The target is an acyl-CoA thioesterase from the Bacteroidota/Chlorobiota group.

Target sequence: MDISKFKHIDHIHVRNYEIDWQGIVHNGNYLLYFEIARVNYFKEIEMKIDERSISGSIRIVLVRNEIDYLNSASYDDRLKIYTRISSIKNSSFVCEGLMYNVGTNLPIAKNLAVHVWTDARTKKSIPVPNDFRRLVDKYEGGNAEILWPTIEV

Starting minibinder, 74 residues: MPPPEKLDIEGKPVKVRDPDGNVILRGRVDSGYRVADYYLIVFQSDDGEYYVAIYDLRKRVLDVYETDRPLRLN

Folding the sequences together gives this model.
């Protein structure tokens, strides 16, 4: 897994009740770990969308969540999670996540999550705001593949 | 800040496309200027509404705003 484009890093400490009957982290909990990292990513880029989401006018909806399980994690393992936004289209954006065991340096999982900006009332997709595109472009240092509106004269 | 440089585009047709490539505005240029690292294009849509398009030449980012009056930099 190539971490060269990732700036954002989070850490997770695996707890006992995250373990399944086989003694490893339940496959569903890896998705929750990636979600924690994405939420922290949004806070770090200074996204101010929580007021709009709370007001009920805009809702960012997870519409696709892909995960590859590479190696298992166990009780008391420490994990690091790399998170980036890799692309922004008209109404959607893609988050990538890479997860490693700190102690063994083994890759644990990788994630691709697609989100869509929606009008909370109509449930129809709406354009990702240009302000969000600017925040991501700045944070990612130009490494995100971002589409923009265009003008022809 | 350097003074605005008027562009020779008055009356030319204009299209604004969303990031998926769909045309969302059509019209004709009212006036155009270059101001430092920006293009500023005032146009009137086919519906009669005025818009200001601001293109950042360094970042390659377009913003479009509706306006009540034509903006003229004379």
């Amino acid at each position: 897994m190539d971490i060269s484009k990732f700036k954002h890093i989070d850490h997770i400490h695996v707890r006992n009740y995250e373990i399944d009957w086989q003694g490893i982290v339940h496959n569903g909990n890896y998705l929750l770990y990636f979600e924690i990292a994405r939420v922290n990513y949004f806070k770090e880029i200074e996204m101010k969308i929580d007021e709009r989401s709370i007001s009920g006018s805009i809702r960012i909806v997870l519409v696709r969540n892909e995960i590859d399980y590479l190696n298992s994690a166990s009780y008391d393992d420490r994990l690091k999670i790399y998170t980036r936004i890799s692309s922004i289209k008209n109404s959607s954006f893609v988050c990538e996540g890479l997860m490693y065991n700190v102690g063994t340096n083994l890759p644990i999982a990788k994630n691709l999550a697609v989100h869509v900006w929606t009008d909370a009332r109509t449930k129809k997709s709406i354009p990702v705001p240009n302000d969000f595109r600017r925040l991501v472009d700045k944070y990612e240092g130009g490494n995100a593949e971002i589409l923009w509106p265009t003008i022809e004269v | 800040m350097p003074p605005p440089e008027k562009l020779d585009i008055e009356g030319k047709p204009v299209k604004v496309r969303d990031p998926d490539g769909n045309v969302i505005l059509r019209g004709r240029v009212d006036s155009g200027y270059r101001v430092a690292d920006y293009y500023l294009i005032v146009f009137q849509s086919d519906d009669g509404e005025y818009y200001v398009a601001i293109y950042d030449l360094r970042k390659r980012v377009l913003d479009v705003y509706e306006t009540d009056r034509p903006l003229r930099l004379n």

All structures and effects described here come from computation, and none has been measured in an experiment.

The first variant makes the binder substitution P19→R and ranks far lower than the starting design. The proline sits in a loop just after strand 1, nestled among target residues N90, R133, L147, W148 and P149. With arginine there, the binder cannot be placed reliably on the target. A long, positive side chain may be hard to fit into this spot beside the target's R133. The starting design remains the incumbent, the design to which each new variant's substitutions are applied.

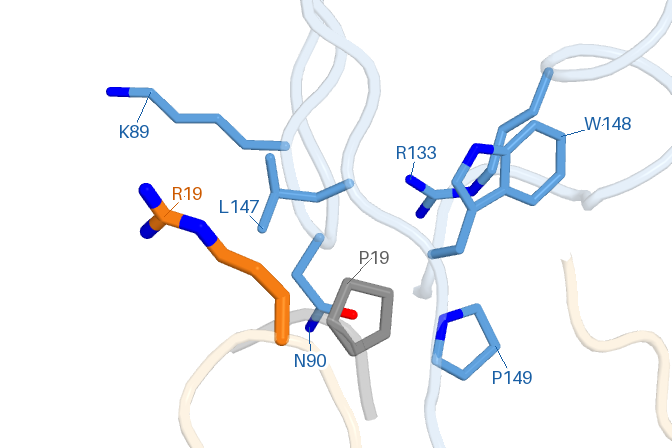
P19→R, with the old side chain in gray, the new one in orange, and target residues including N90, R133 and W148 in blue. In every panel, a dashed line is a polar contact in that particular model; only those that persist from model to model count as bonds in the text.

D18→E + P19→R + R60→F is also predicted to bind far worse. In the incumbent, D18 only grazes the target's N90 and P149, and R60, on strand 5, just reaches the target's W148. The variant's binding position is uncertain. P19→R was costly enough alone to account for the drop, so little can be learned about its two companions.

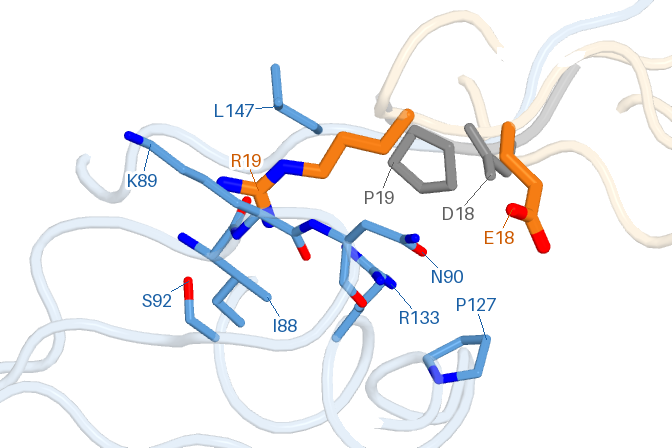
D18→E + P19→R, laid onto the incumbent's pose near target residues K89, N90, R133 and L147.

With R17→K + D18→K + D63→S, the modelled interaction gets weaker. Two of these positions form salt bridges in the incumbent: R17 on strand 1 with the target's E152, and D63 on strand 5 with the target's R134. Serine cannot supply the second bridge, and lysine reverses the charge at binder position 18. Either could matter, but no dependable complex emerges to show which.

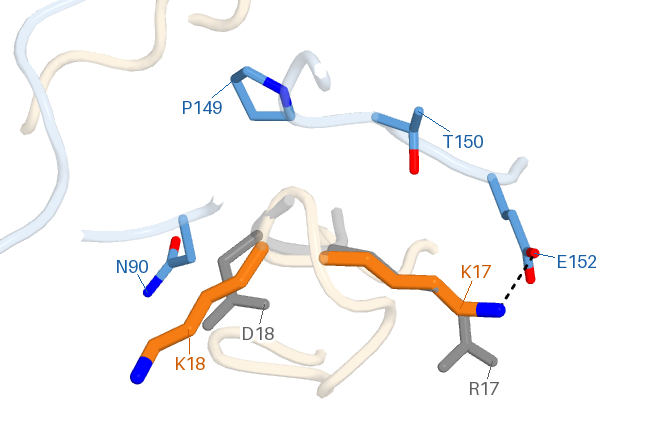
R17→K + D18→K beside target residues N90, P149, T150 and E152.

I9→V + K12→R + P19→N ranks lower than the incumbent. The binder's I9, in a loop, and K12, on strand 1, both rest against the target's V153, and their replacements are chemically conservative. Asparagine is a larger departure, putting a polar amide where the compact proline ring met the target's L147 and W148. That makes it a reasonable suspect, although the variant's placement is unclear and the three effects are not separated.

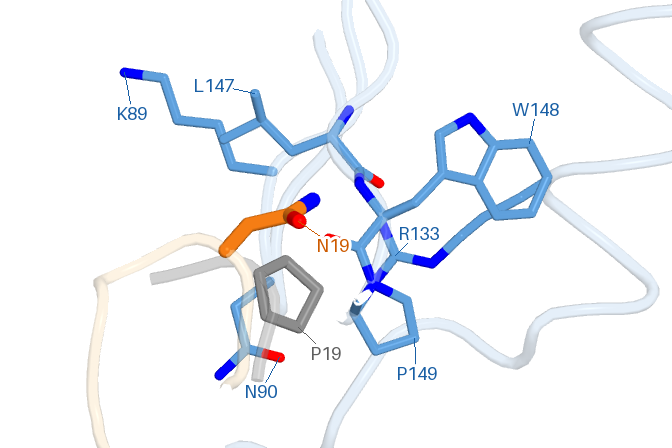
P19→N, superimposed on the incumbent's pose among target residues N90, R133, L147 and W148.

P19→H, on its own, weakens the modelled interaction. The proline's contacts with the target's N90, R133 and L147 to P149 give way to a complex with no well-defined arrangement. Histidine is usually uncharged, so positive charge alone is unlikely to explain the losses at this position. Limited room would account for both histidine and arginine.

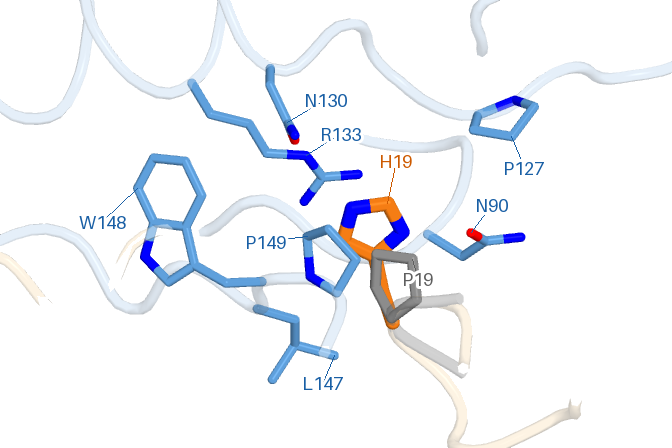
P19→H with target residues N90, N130, R133 and W148.

R17→K leaves the ranking about where it was. Like arginine, lysine lies against the target's E152 and forms a salt bridge with it. The main-chain hydrogen bond to the target's T150, which pairs binder strand 1 with the target's C-terminal strand, also survives. The two long, positive side chains appear interchangeable here, and the incumbent keeps R17.

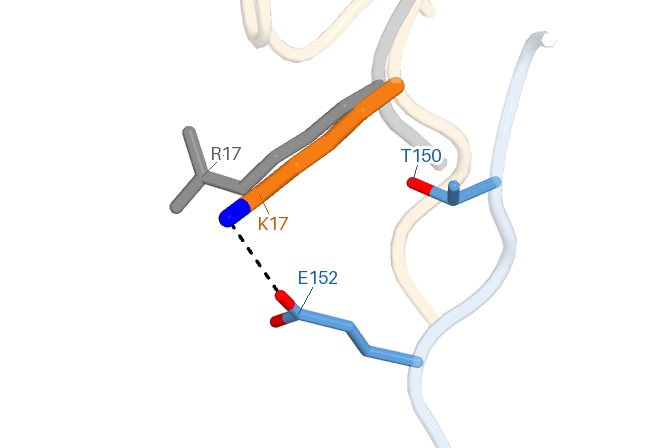
R17→K next to target residues T150 and E152.

The variant R17→Q + D18→W + V29→I is predicted to bind worse. Glutamine lacks the charge that paired with the target's E152, tryptophan adds a large ring system to the loop near the target's N90, and isoleucine enlarges a strand 2 residue that touches the target's V153. The new contacts cannot be read with confidence, so the loss belongs to the combination.

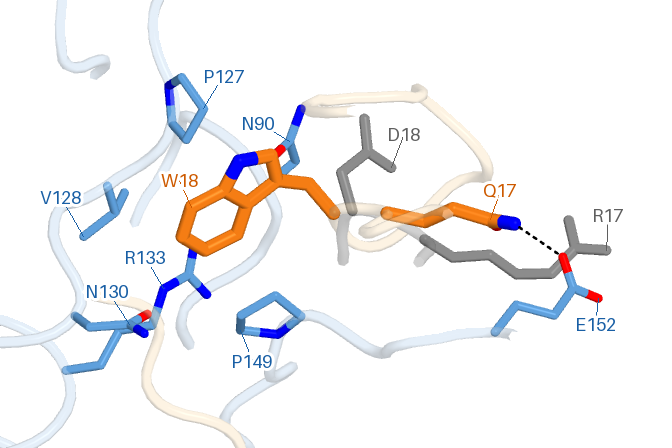
R17→Q + D18→W with target residues N90, R133, P149 and E152.

For P19→Y + A53→K + R60→W, the modelled interaction gets much weaker. The binder's A53, on strand 4, and R60 have only glancing contact with the target's I151 and W148, respectively, whereas P19 is closely surrounded. The variant finds no convincing position on the target. A bulky tyrosine at 19 fits the idea of crowding, though the lysine and tryptophan may add problems of their own.

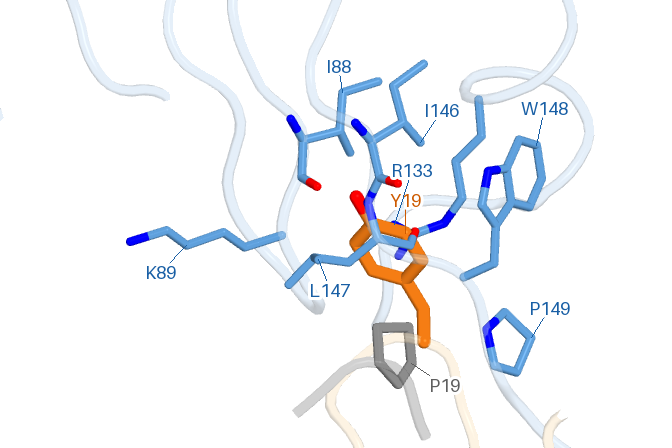
P19→Y, laid onto the incumbent's pose beside target residues K89, R133, L147 and W148.

K12→R + D30→L + Q44→E ranks about level with the incumbent and is not carried forward. Arginine leans on the target's V153 just as lysine did. Binder positions 30 and 44, on strands 2 and 3, make no lasting contact with the target before or after, which probably explains why their charges can change with so little effect.

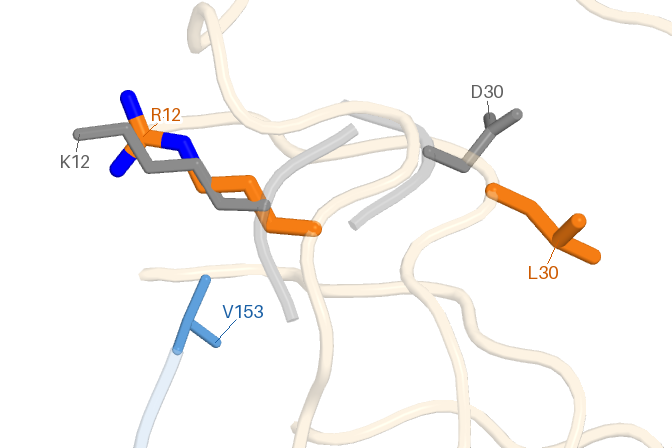
K12→R + D30→L, shown with the target's V153.

Predicted binding is far worse for K15→P + P19→R + V29→P. In the incumbent, the backbone of K15 hydrogen-bonds to the backbone of the target's E152, and V29 touches the target's V153. Proline has no amide hydrogen and generally fits poorly in strands, so it could disturb both sites. However, the variant yields no trustworthy complex, and P19→R could explain the result unaided.

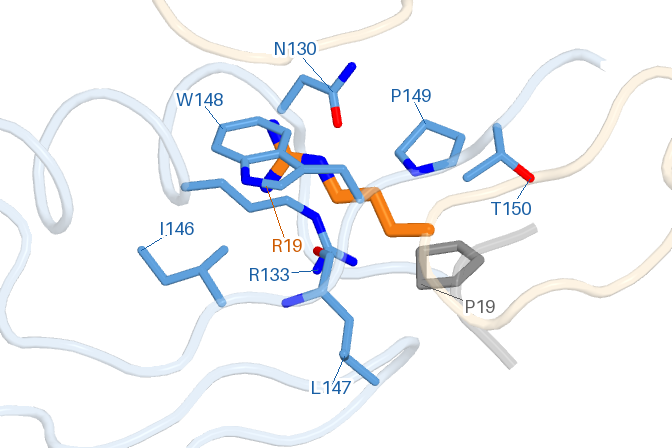
P19→R, overlaid on the incumbent's pose with target residues R133, L147, W148 and P149.

K15→D + D18→L + V29→S ranks lower. Aspartate at binder position 15 is a poor strand former and would bring a negative charge near the target's E152. Serine gives up the hydrophobic surface that V29 offered the target's V153, while leucine replaces a small polar loop residue near the target's N90. All are plausible costs, but the modelled placement is too uncertain to distinguish them.

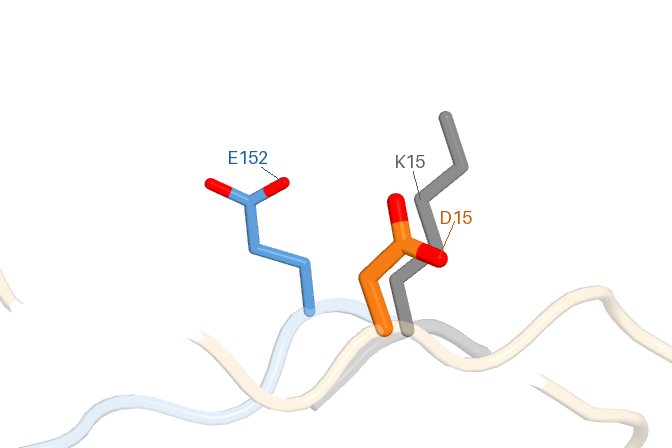
K15→D beside the target's E152.

With P19→A, the modelled interaction gets much stronger, and this variant becomes the incumbent. Alanine keeps the contacts with the target's N90, L147 and W148, gives up those with R133 and P149, and gains a hydrogen bond from its own backbone to N90. Replacing proline frees a backbone amide and loosens the loop's geometry, which may be what permits that bond. The earlier replacements also removed the ring, so alanine's advantage probably lies in doing so with a side chain small enough to fit.

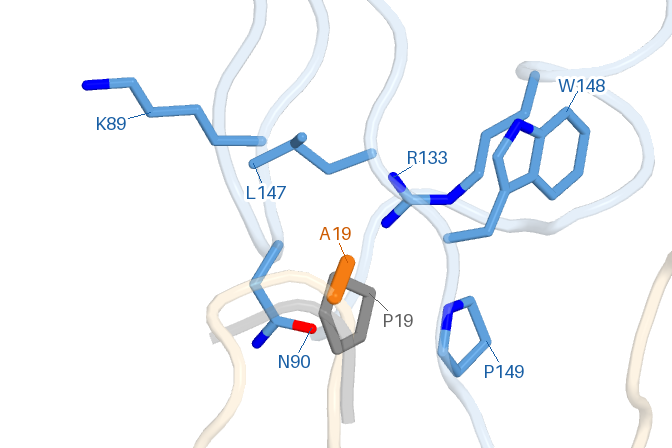
P19→A among target residues N90, R133, L147, W148 and P149.

K12→R, made alone on the new incumbent, makes no appreciable difference to predicted binding. Both side chains contact the target's V153, presumably through the hydrocarbon stretch that precedes the charged tip. The incumbent retains lysine.

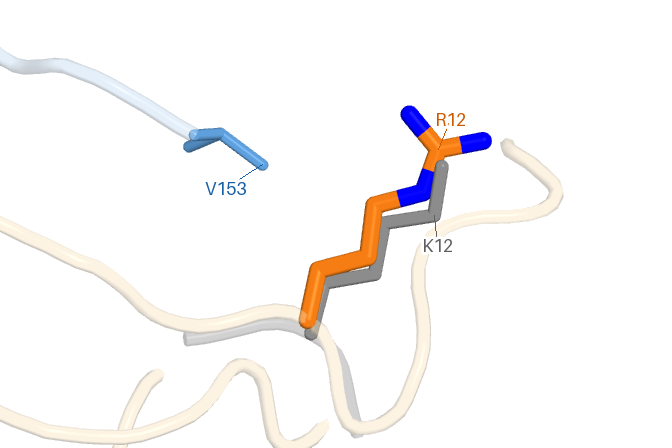
K12→R next to the target's V153.

D20→E + V61→Q + L62→S ranks far lower. In the loop, glutamate still touches the target's N90 but loses the hydrogen bond that D20 made to its backbone. On strand 5, glutamine at 61 stays against the target's R134 and W148 and gains a hydrogen bond to R134, while losing contact with N130. Serine at 62 keeps the backbone hydrogen bond to the target's N130 but none of leucine's packing against P149, T150 and I151. Farther away, the binder's I9 parts from the target's V153. The lost hydrophobic contact and loop hydrogen bond are both likely contributors, though no single substitution can be blamed.

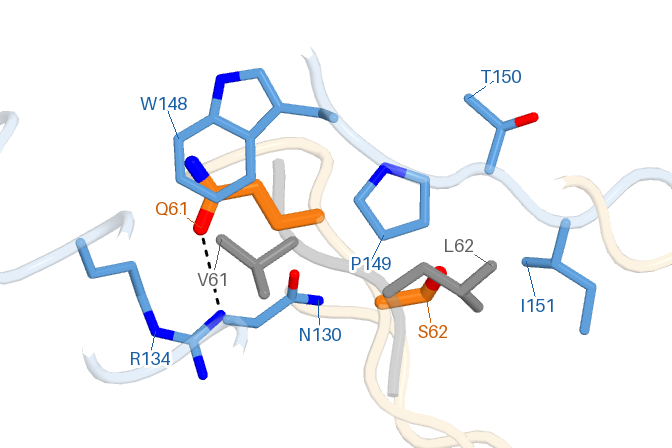
V61→Q + L62→S with target residues N130, R134, W148 and I151.

The modelled interaction is essentially unchanged by K15→R, which is not kept. This strand 1 position holds the target's E152 through a hydrogen bond between the two backbones, and arginine makes that bond as lysine does. A main-chain contact would be expected to tolerate such a similar side chain.

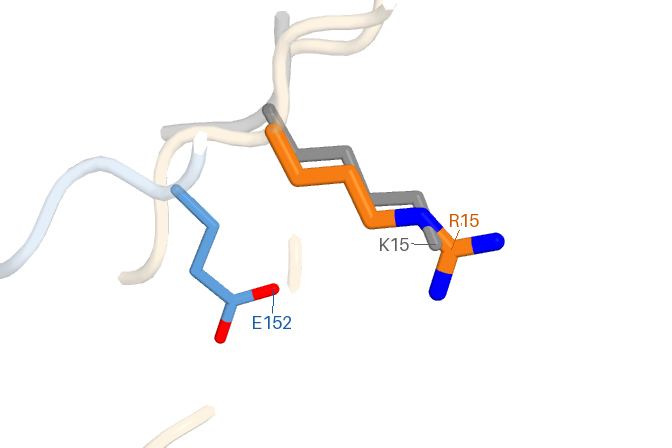
K15→R alongside the target's E152.

D18→Y is predicted to bind far worse. In the incumbent, D18 sits against the target's N90, right beside the hydrogen bonds made by the binder's A19 and D20. With tyrosine, the binder no longer has a well-defined position. The ring may crowd this junction, or aspartate may be needed to shape the loop. Either reading fits the earlier variants with glutamate, lysine, tryptophan or leucine here, all of which lost ground, although each carried other substitutions too.

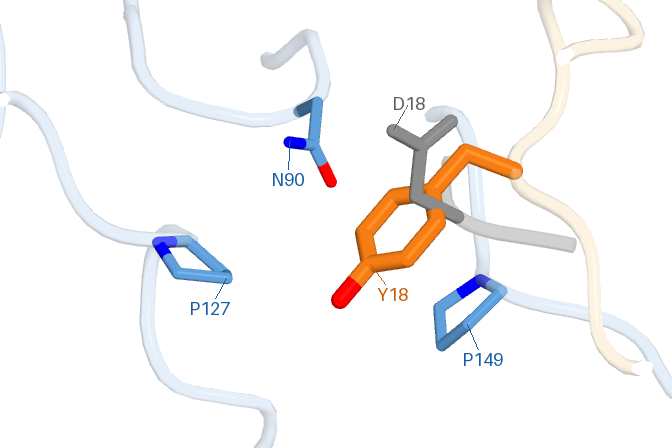
D18→Y, superimposed on the incumbent's pose near target residues N90, P127 and P149.

E5→I + R17→Y + D30→T ranks higher, and all three substitutions pass into the new incumbent. Tyrosine preserves the main-chain hydrogen bond to the target's T150 and the packing against E152. It trades the salt bridge with E152 for a hydrogen bond and adds packing against T150. The binder's I41, on strand 3, also gains contact with the target's V153. Binder positions 5 and 30 have no persistent target contact in either design, so an aromatic ring lying across the target strand is the likeliest source of the gain, though it is not tested alone.

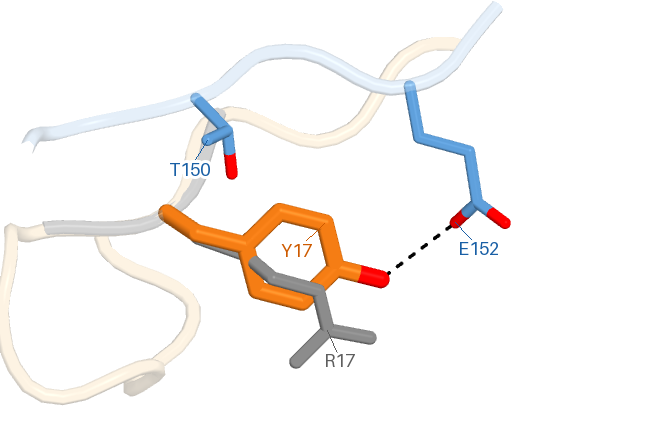
R17→Y with target residues T150 and E152.

K12→E makes the modelled interaction weaker and is not adopted. Glutamate only skims the target's V153, where lysine rested against it, and the binder's I9 loses its contact with V153 as well. Since arginine was tolerated here, the position seems to favor a long, positive side chain. Repulsion from the target's acidic C-terminal end is possible, but length and charge change together in this substitution.

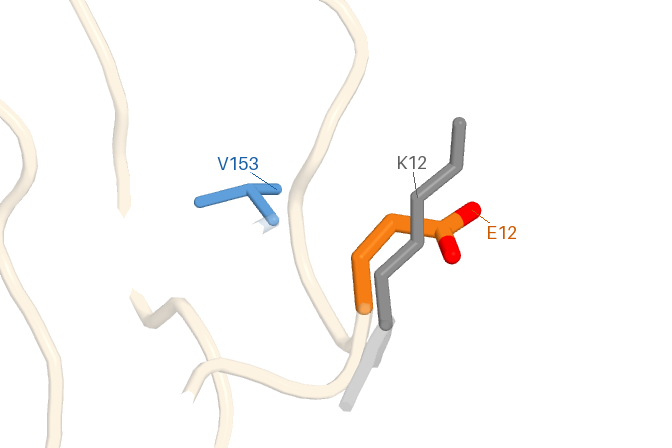
K12→E beside the target's V153.

The best design overall carries E5→I + R17→Y + P19→A + D30→T. It is predicted to bind far better than the starting design, and its interface is modelled with confidence.

Final sequence: MPPPIKLDIEGKPVKVYDADGNVILRGRVTSGYRVADYYLIVFQSDDGEYYVAIYDLRKRVLDVYETDRPLRLN

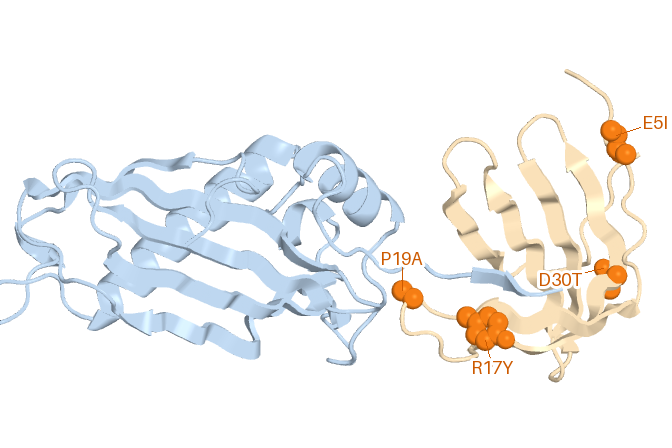
The whole final complex, with the target in pale blue, the binder in pale orange, and the side chains that differ from the start as orange spheres.

The predictions favor a binder that pairs a strand with the target's T150 to E152, using the backbones of binder positions 15 and 17. Lysine and arginine serve about equally at either position, and the best design has tyrosine at 17, so a salt bridge to the target's E152 appears dispensable. Hydrophobic side chains at binder positions 9, 14, 16, 29 and 41 cover the target's I151 and V153, helped by lysine or arginine at 12. Against the target's N90, the preferred binder loop is compact, with alanine at 19 between aspartates at 18 and 20. On strand 5, the best design keeps V61 against the target's W148, L62 against its T150 and I151, and hydrogen bonds from L62 and D63 to its N130.

The predictions argue against bulky side chains at binder positions 18 and 19, and against glutamate at 12. Prolines within the strands and polar replacements for V29, V61 or L62 also look unfavorable, though that evidence comes only from combined substitutions.